Editing an antibody Fv against a VapC toxin

The target, a Rhizobium VapC family toxin from a type II toxin-antitoxin system, possibly one domain of it: MRVIDSSVWIEILADGPCAGRLLEDVPAPQEIAMPSIIELELAKWIAREADSATLRKFLAFSSQCISAPLDTKRALMAAEVHRDLKLATADAIVYAAALEFEAELVTCDRHFESLPQVLYIPNK

The starting Fv: VH: EVQLVESGGGLVQPGGSLRLSCATSGFTSNKSFVSWVRQAPGKGLVWIGEVIIFINFTNYTPSLKDQFTISRDNAKNTLYLQMNSLRAEDTAVYYCTRIYVQRNDNIELAKTYWGQGTLVTVSS VL: DIQMTQSPSSLSASVGDRVTITCRASQDINDYLNWYQQKPGKAPKLLIYYASRLQSGVPSRFSGSGSGTDFTFTISSLQPEDIATYYCQQDKSFLYTFGQGTKLEIK

Predicted starting complex, target first:
Amino acid sequence: MRVIDSSVWIEILADGPCAGRLLEDVPAPQEIAMPSIIELELAKWIAREADSATLRKFLAFSSQCISAPLDTKRALMAAEVHRDLKLATADAIVYAAALEFEAELVTCDRHFESLPQVLYIPNK
Amino acid sequence: EVQLVESGGGLVQPGGSLRLSCATSGFTSNKSFVSWVRQAPGKGLVWIGEVIIFINFTNYTPSLKDQFTISRDNAKNTLYLQMNSLRAEDTAVYYCTRIYVQRNDNIELAKTYWGQGTLVTVSS
Amino acid sequence: DIQMTQSPSSLSASVGDRVTITCRASQDINDYLNWYQQKPGKAPKLLIYYASRLQSGVPSRFSGSGSGTDFTFTISSLQPEDIATYYCQQDKSFLYTFGQGTKLEIK
Repeated sequence: MRVIDSSVWIEILADGPCAGRLLEDVPAPQEIAMPSIIELELAKWIAREADSATLRKFLAFSSQCISAPLDTKRALMAAEVHRDLKLATADAIVYAAALEFEAELVTCDRHFESLPQVLYIPNK
Repeated sequence: EVQLVESGGGLVQPGGSLRLSCATSGFTSNKSFVSWVRQAPGKGLVWIGEVIIFINFTNYTPSLKDQFTISRDNAKNTLYLQMNSLRAEDTAVYYCTRIYVQRNDNIELAKTYWGQGTLVTVSS
Repeated sequence: DIQMTQSPSSLSASVGDRVTITCRASQDINDYLNWYQQKPGKAPKLLIYYASRLQSGVPSRFSGSGSGTDFTFTISSLQPEDIATYYCQQDKSFLYTFGQGTKLEIK
């Protein structure tokens, strides 16, 4: 089970220098927990930087993933993460989802690098 | 310009295997998606499956999933259709195709690309 | 998966006739329906997308309508070059499906 952070998706979609390497760590959708905050971030980015066909394909893919909406339980856990780990709110929500689903968080964001259950892949 | 070229068709015995190739060009490697479609002689179009490159996702018509595998070699810009346990009803022209349809009324955003097709004949 | 049922399976008509082909989806596909023309020995050609939008370079005698589960494809005045097989195809889901096709012939 994995949570794929927005930083990973964006590097892949932008065809960045690490896109090919990062694709190796994106599992089948049945093995992905998809937080709604990541769907929000990607919908905004794709609408700005790509096109509606790309968005449709991404949303069709995300509908096959395990849904992780921000419910009360997850929101309260994210509040603890934000306080205790000093993560920004969006990052705390993502990490809280990873903890709840017992999932490895795959990310290019250095703020997660030292945390448990994180596969940090630098994209520079 | 986008181009799709199928190859690898031919005569194969029942129970045999065959691998078809689809050479692709003019695609952005991480934003492409390609389908395999077949058509038996005098019959209709049957969608086999699709690879959505930027999310590392392959999906199949359920009845064909156990018999067919779609794979990709990014280094060669080539997609493959592995066909196993072939039977007479698998005799068809096999196409690779990209069906790209956006909700905009702009002509440039509604594009489909089809290869020429490659014939597979399953006969003793 | 979503099943697409075309009607009729074959059709004969005279030049100048209005031709109508229908397509029914097994579940609601909104307007995510495409129409293709396939001439013998050729790959399919997209004519109409999103149920009613005409592809570039397609003559205005071709049209489409419908939403939800029931869709109609129309040729307002049949021409000799319109001899082909016509397919509907849904793209609402990952699992694209085609109708079984309608073979159109000139009397």

The site is mostly helical, taking in W9, I12, L13 and much of A47 to Q64, plus loop residues such as D15 and P29. Target residues have no prefix; H: and L: mark the antibody's heavy and light chains, each numbered sequentially.

Every structure here, and every gain, loss or neutral result, is a computational estimate. Each step is compared with the parent sequence, the best design so far. The starting Fv cannot be placed reliably on the target.

1. Q: What does H:I55->V do in CDR-H2? A: It is predicted to stabilize the complex and is kept. A defined pose emerges, with valine against W9 and F61, aromatic rings that suit an aliphatic partner. Without a reliable earlier pose, the contacts cannot show why isoleucine fares worse.

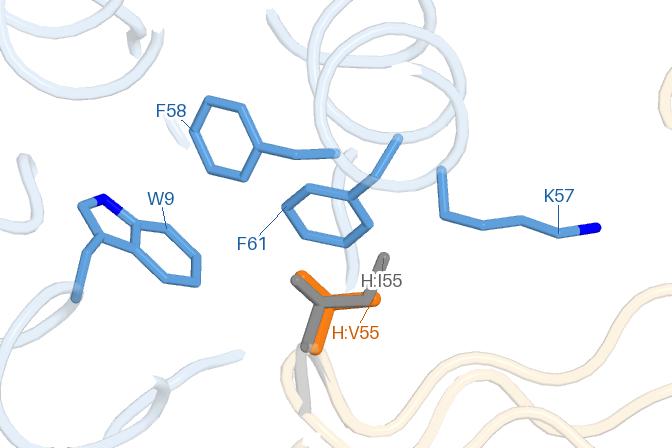
H:I55->V near W9 and F61, with the old side chain gray, the new one orange and target residues blue. Here and below, any dashes link polar atoms that lie close in one sampled model; the text counts only contacts that most of the models share.

2. Q: And H:F54->Y next door? A: The predicted effect is strongly negative, so the parent stays. Phenylalanine nestles among L13, T54, K57 and F58; with tyrosine the pose becomes uncertain. This largely nonpolar pocket probably offers an added hydroxyl neither room nor a partner.

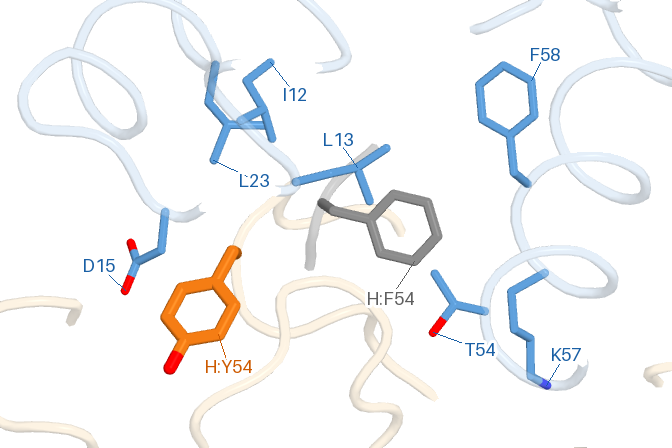
H:F54->Y laid onto the earlier pose, near L13, T54, K57 and F58.

3. Q: How do H:N30->F, L:F94->Y and L:Y96->R fare together? A: They are far inferior by the score and are dropped. In the parent, H:N30 in CDR-H1 hydrogen-bonds to D15, while in CDR-L3, L:F94 touches R56 and A60 and L:Y96 hydrogen-bonds to K57. No dependable pose survives. Phenylalanine cannot replace asparagine's bond, and arginine may repel K57, but no edit is isolated.

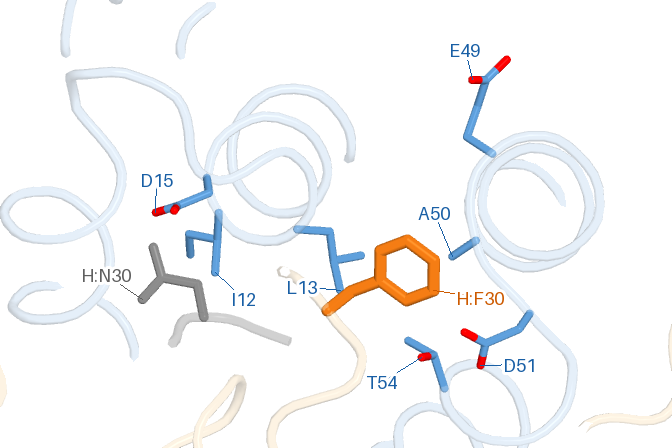
H:N30->F laid onto the earlier pose, near I12, L13 and D15.

4. Q: What follows from H:T28->S with H:F33->E in CDR-H1? A: The pair is predicted to destabilize the complex and is discarded. H:T28 rests against D15 and H:F33 against K57, whereas the variant has no settled placement. Glutamate could pair with lysine, but a ring along its hydrocarbon stem may be worth more.

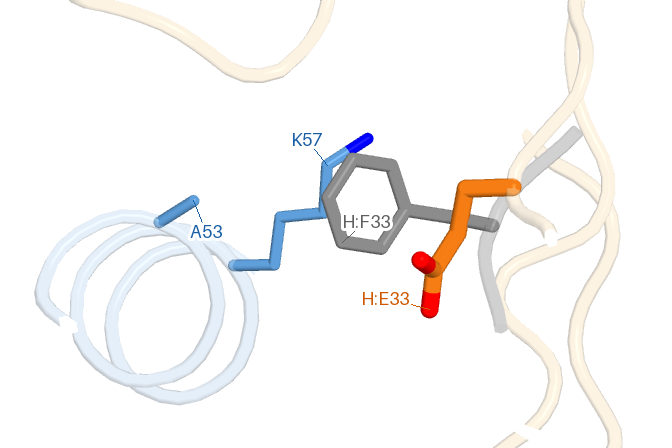
H:F33->E beside A53 and K57.

5. Q: What about H:S29->N, H:F33->L and H:V101->S? A: The modelled interface deteriorates sharply, and the parent stands. Its H:S29 only grazes D15, and H:V101 in CDR-H3 only grazes A53. With the pose now unresolved, suspicion falls again on removing the ring beside K57, though the other edits may contribute.

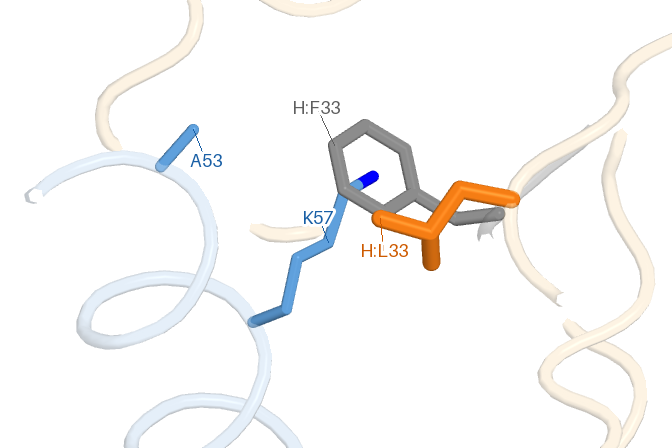
H:F33->L beside A53 and K57.

6. Q: What comes of H:K31->R with H:R103->K? A: The predicted effect is strongly positive, and both are carried forward. H:K31 merely brushes L13, E49 and A50; arginine lies against L13, A50 and T54, hydrogen-bonds to the L13 backbone and forms a salt bridge with D51. In CDR-H3, position 103 trades a backbone hydrogen bond with S52 for a bond to the A47 backbone and contact with A50. H:S29 and H:N30 gain bonds to D15, while H:Y100 lets go of D51. Arginine's broad, hydrogen-donating tip plausibly helps, but the edits share the credit.

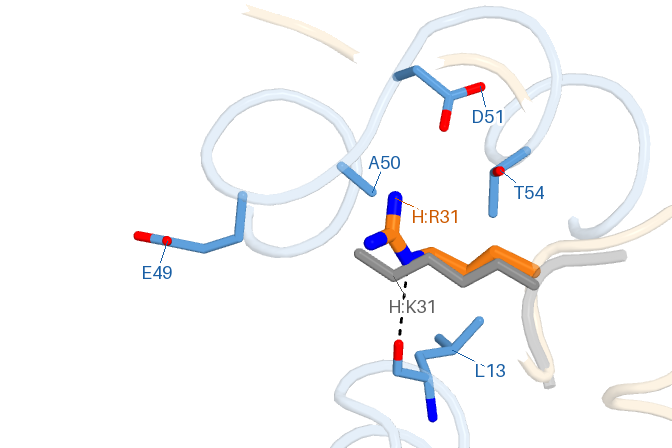
H:K31->R among L13, E49, A50, D51 and T54.

7. Q: How does the design respond to H:I52->P, H:E108->P and L:D91->E? A: These edits are predicted to destabilize the complex greatly and are rejected. Beforehand, H:I52 leans on K57, H:E108 hydrogen-bonds to S52, and L:D91 forms a salt bridge with R56; afterwards the pose is unreliable. Prolines could distort CDR-H2 and CDR-H3, and cannot supply glutamate's side-chain bonds.

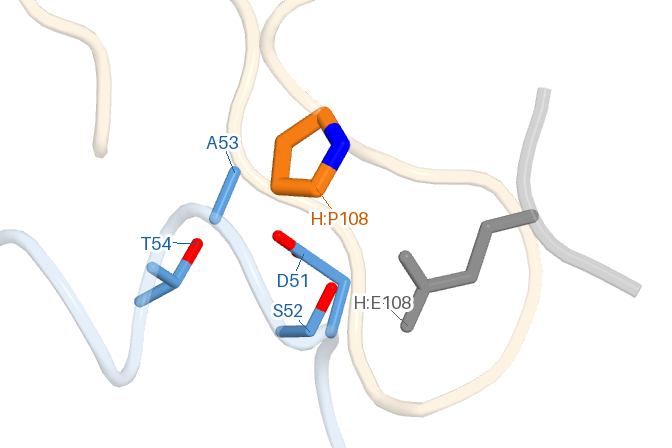
H:E108->P laid onto the earlier pose, near D51 and S52.

8. Q: What happens with H:L109->V in CDR-H3? A: The predicted effect is neutral, leaving the parent in place. Neither residue touches the target consistently, which probably explains the tolerance. H:V101 gains contact with A53, without evident benefit.

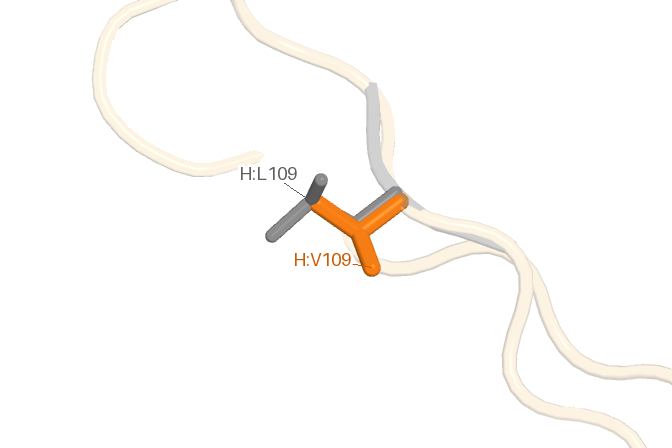
H:L109->V, with no target residue close enough to draw.

9. Q: What do H:I52->V, H:V55->L and L:K92->L do? A: The modelled interface improves, giving a new parent. Position 52 still meets K57, and leucine at 55 adds K57 to its contacts with W9 and F61. Position 92 in CDR-L3 keeps its backbone hydrogen bond to R56. H:R31 loses its bond to L13 and contact with T54. Leucine's reach, or removing a positive charge near R56, could explain the gain.

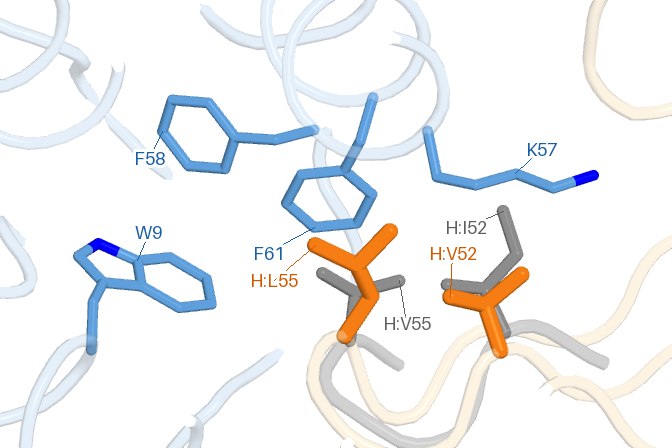
H:V55->L and H:I52->V near W9, K57, F58 and F61.

10. Q: What of H:V52->I with L:Y32->V? A: The result is about level by the score, so neither is adopted. Isoleucine keeps the K57 contact, and valine in CDR-L1 still meets R56, suggesting that no ring is needed there. H:N56 gains contact with V26, while L:L92 loses its bond to R56.

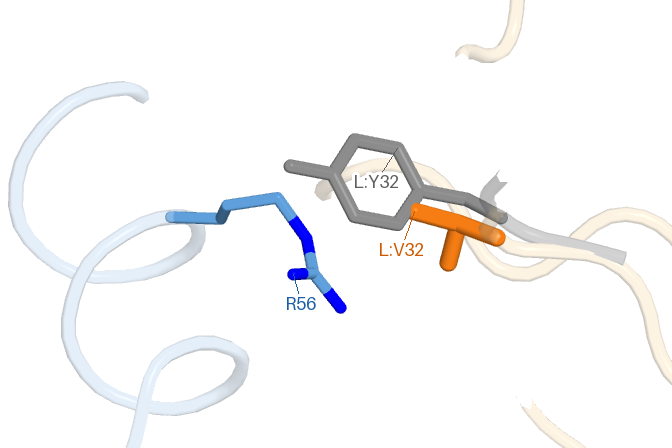
L:Y32->V beside R56.

11. Q: How do H:E50->Y and H:F54->S perform in CDR-H2? A: The predicted effect is heavily negative, and both are dropped. The edits remove the H:E50 salt bridge with K57 and the ring lodged among L13, T54 and F58, and the Fv can no longer be positioned with confidence. Either loss might suffice.

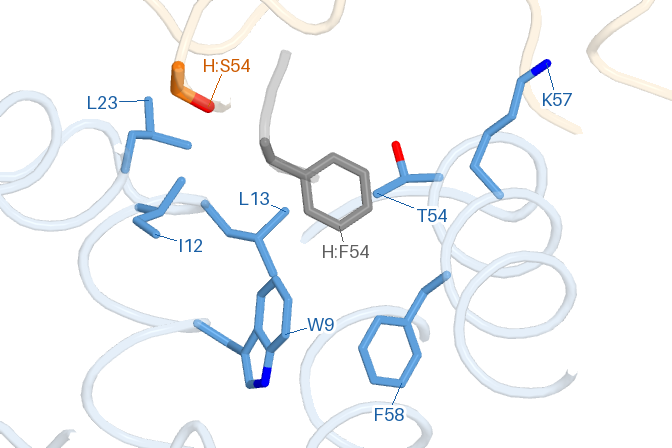
H:F54->S laid onto the earlier pose, near L13, T54 and F58.

12. Q: What if H:V52->I comes with L:Y32->F? A: The modelled interface holds steady, and the parent is retained. The K57 and R56 contacts persist, and H:N56 again reaches V26. The tyrosine hydroxyl appears dispensable.

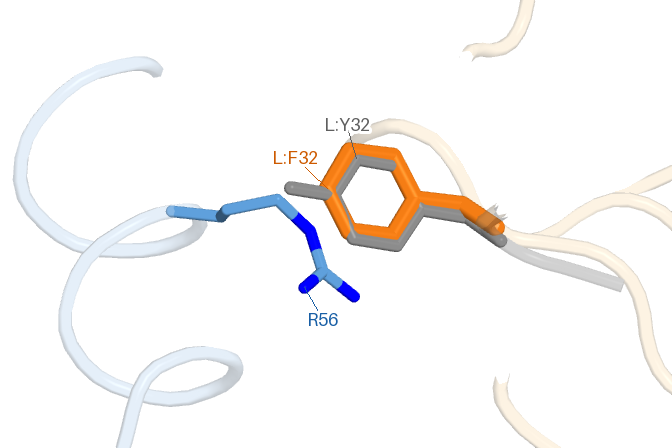
L:Y32->F beside R56.

13. Q: Where do H:R31->I and H:F54->L lead? A: To a design far inferior by the score, which is set aside. In this parent H:R31 lies against L13 and A50 and hydrogen-bonds to the E49 backbone, a bond isoleucine cannot make. Leucine stays nonpolar but may underfill the H:F54 pocket. No trustworthy pose remains to separate these explanations.

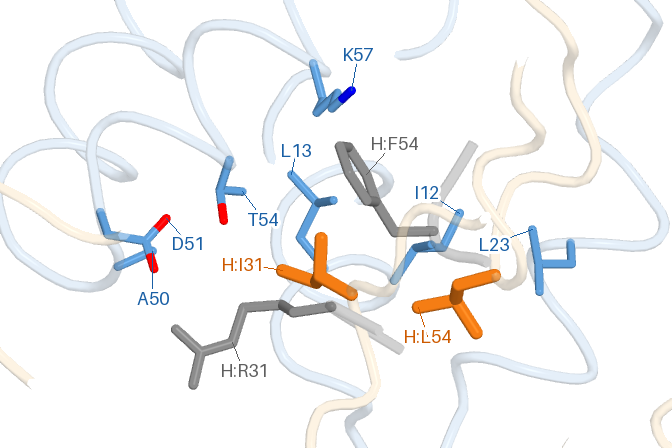
H:F54->L and H:R31->I near L13, A50, D51 and T54.

14. Q: And H:F54->N with L:Y32->V? A: The pair is predicted to destabilize the complex severely and is not kept. The pose that brings these positions to the L13 pocket and R56 becomes uncertain. Since L:Y32->V is tolerated in step 10, the likelier cause is a small, polar asparagine in nonpolar surroundings.

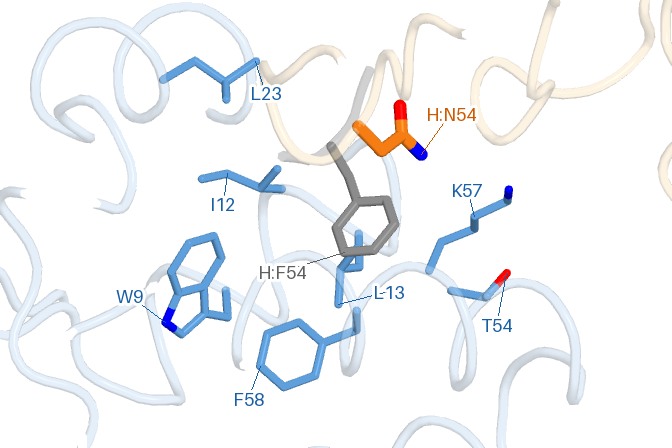
H:F54->N near L13, T54 and F58.

15. Q: What results from H:N30->L, H:R31->Q and L:D91->M? A: The modelled interface deteriorates markedly, so the parent remains. H:N30 hydrogen-bonds to D15 and the I12 backbone, and H:R31 to the E49 backbone; neither replacement holds steady contact. H:S29, H:K103 and H:E108 also lose hydrogen bonds. Position 91 skims R56 either way, so the CDR-H1 edits seem more likely responsible.

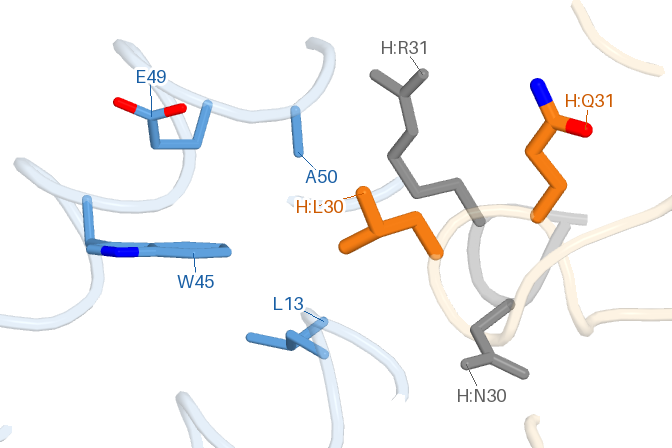
H:N30->L and H:R31->Q near L13, E49 and A50, with the old binder laid onto the new pose.

16. Q: How about H:T28->A, H:V52->L and L:Y32->V? A: The predicted effect is strongly negative, and all are discarded. Alanine grazes D15, where threonine has no steady contact, and the other positions still meet K57 and R56. Despite gains elsewhere, including H:F57 against Q64, H:S29 loses its bond to D15 and H:N30 its hold on I12. A shift in CDR-H1 may be the cost, but the contacts do not identify which edit causes it.

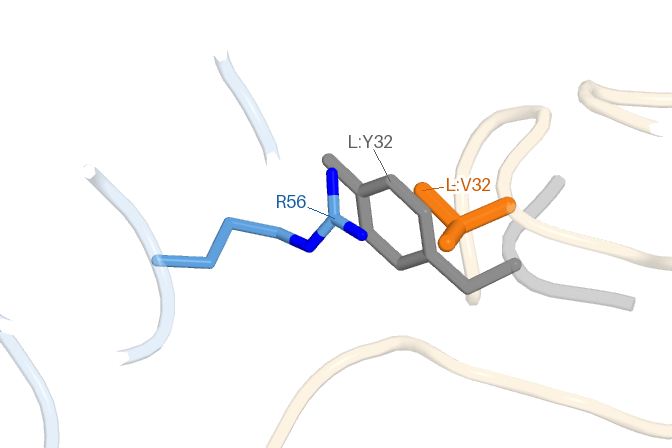
L:Y32->V beside R56.

17. Q: What does L:D91->E do alone in CDR-L3? A: The predicted stability is essentially unchanged, and the parent stays. Both acids make only glancing contact with R56, while H:N56 picks up V26. Although the parent differs, this hints that the prolines account for step 7.

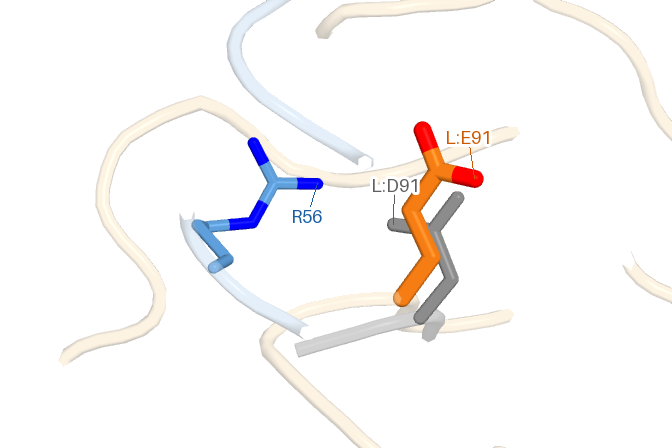
L:D91->E beside R56.

The best design comes from step 9. It carries H:K31->R, H:I52->V, H:I55->L, H:R103->K and L:K92->L, has a confidently predicted interface, and is far superior to the start by the score.

Its sequence: VH: EVQLVESGGGLVQPGGSLRLSCATSGFTSNRSFVSWVRQAPGKGLVWIGEVVIFLNFTNYTPSLKDQFTISRDNAKNTLYLQMNSLRAEDTAVYYCTRIYVQKNDNIELAKTYWGQGTLVTVSS VL: DIQMTQSPSSLSASVGDRVTITCRASQDINDYLNWYQQKPGKAPKLLIYYASRLQSGVPSRFSGSGSGTDFTFTISSLQPEDIATYYCQQDLSFLYTFGQGTKLEIK

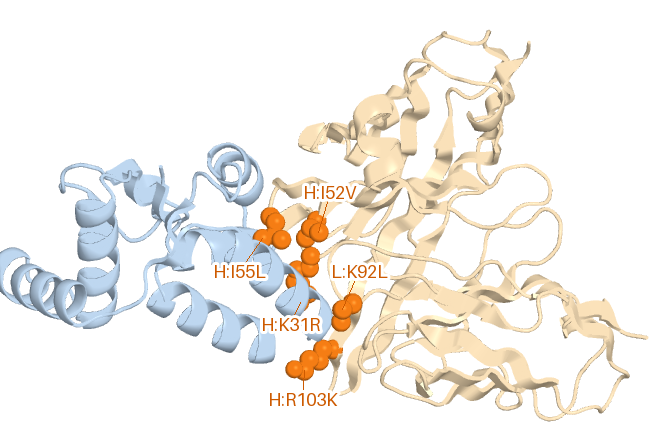
The final complex, target pale blue and binder pale orange, with side chains that differ from the start as orange spheres.

The predictions favor a nonpolar CDR-H2 core: phenylalanine at H:54 against L13, T54 and F58, leucine or valine at H:55 against W9 and F61, and H:F57 beside P29 and F61. Around K57 they favor the rings of H:F33 and L:F94, valine or isoleucine at H:52, a salt bridge from H:E50 and a hydrogen bond from L:Y96.

At the rim, the favored design offers hydrogen-bonding side chains: H:S29 and H:N30 to D15, H:R31 and H:K103 to backbone at E49 and A47, and H:E108 and L:Y50 to S52. Many of these preferences rest on combined edits or on contacts alone.

H:109, L:32 and L:91 appear to tolerate the substitutions in the neutral steps. The predictions argue against replacing H:F54, even with tyrosine, and, less directly, against removing the H:F33 ring, putting nonpolar residues at H:30 or H:31, or introducing proline at H:52 or H:108.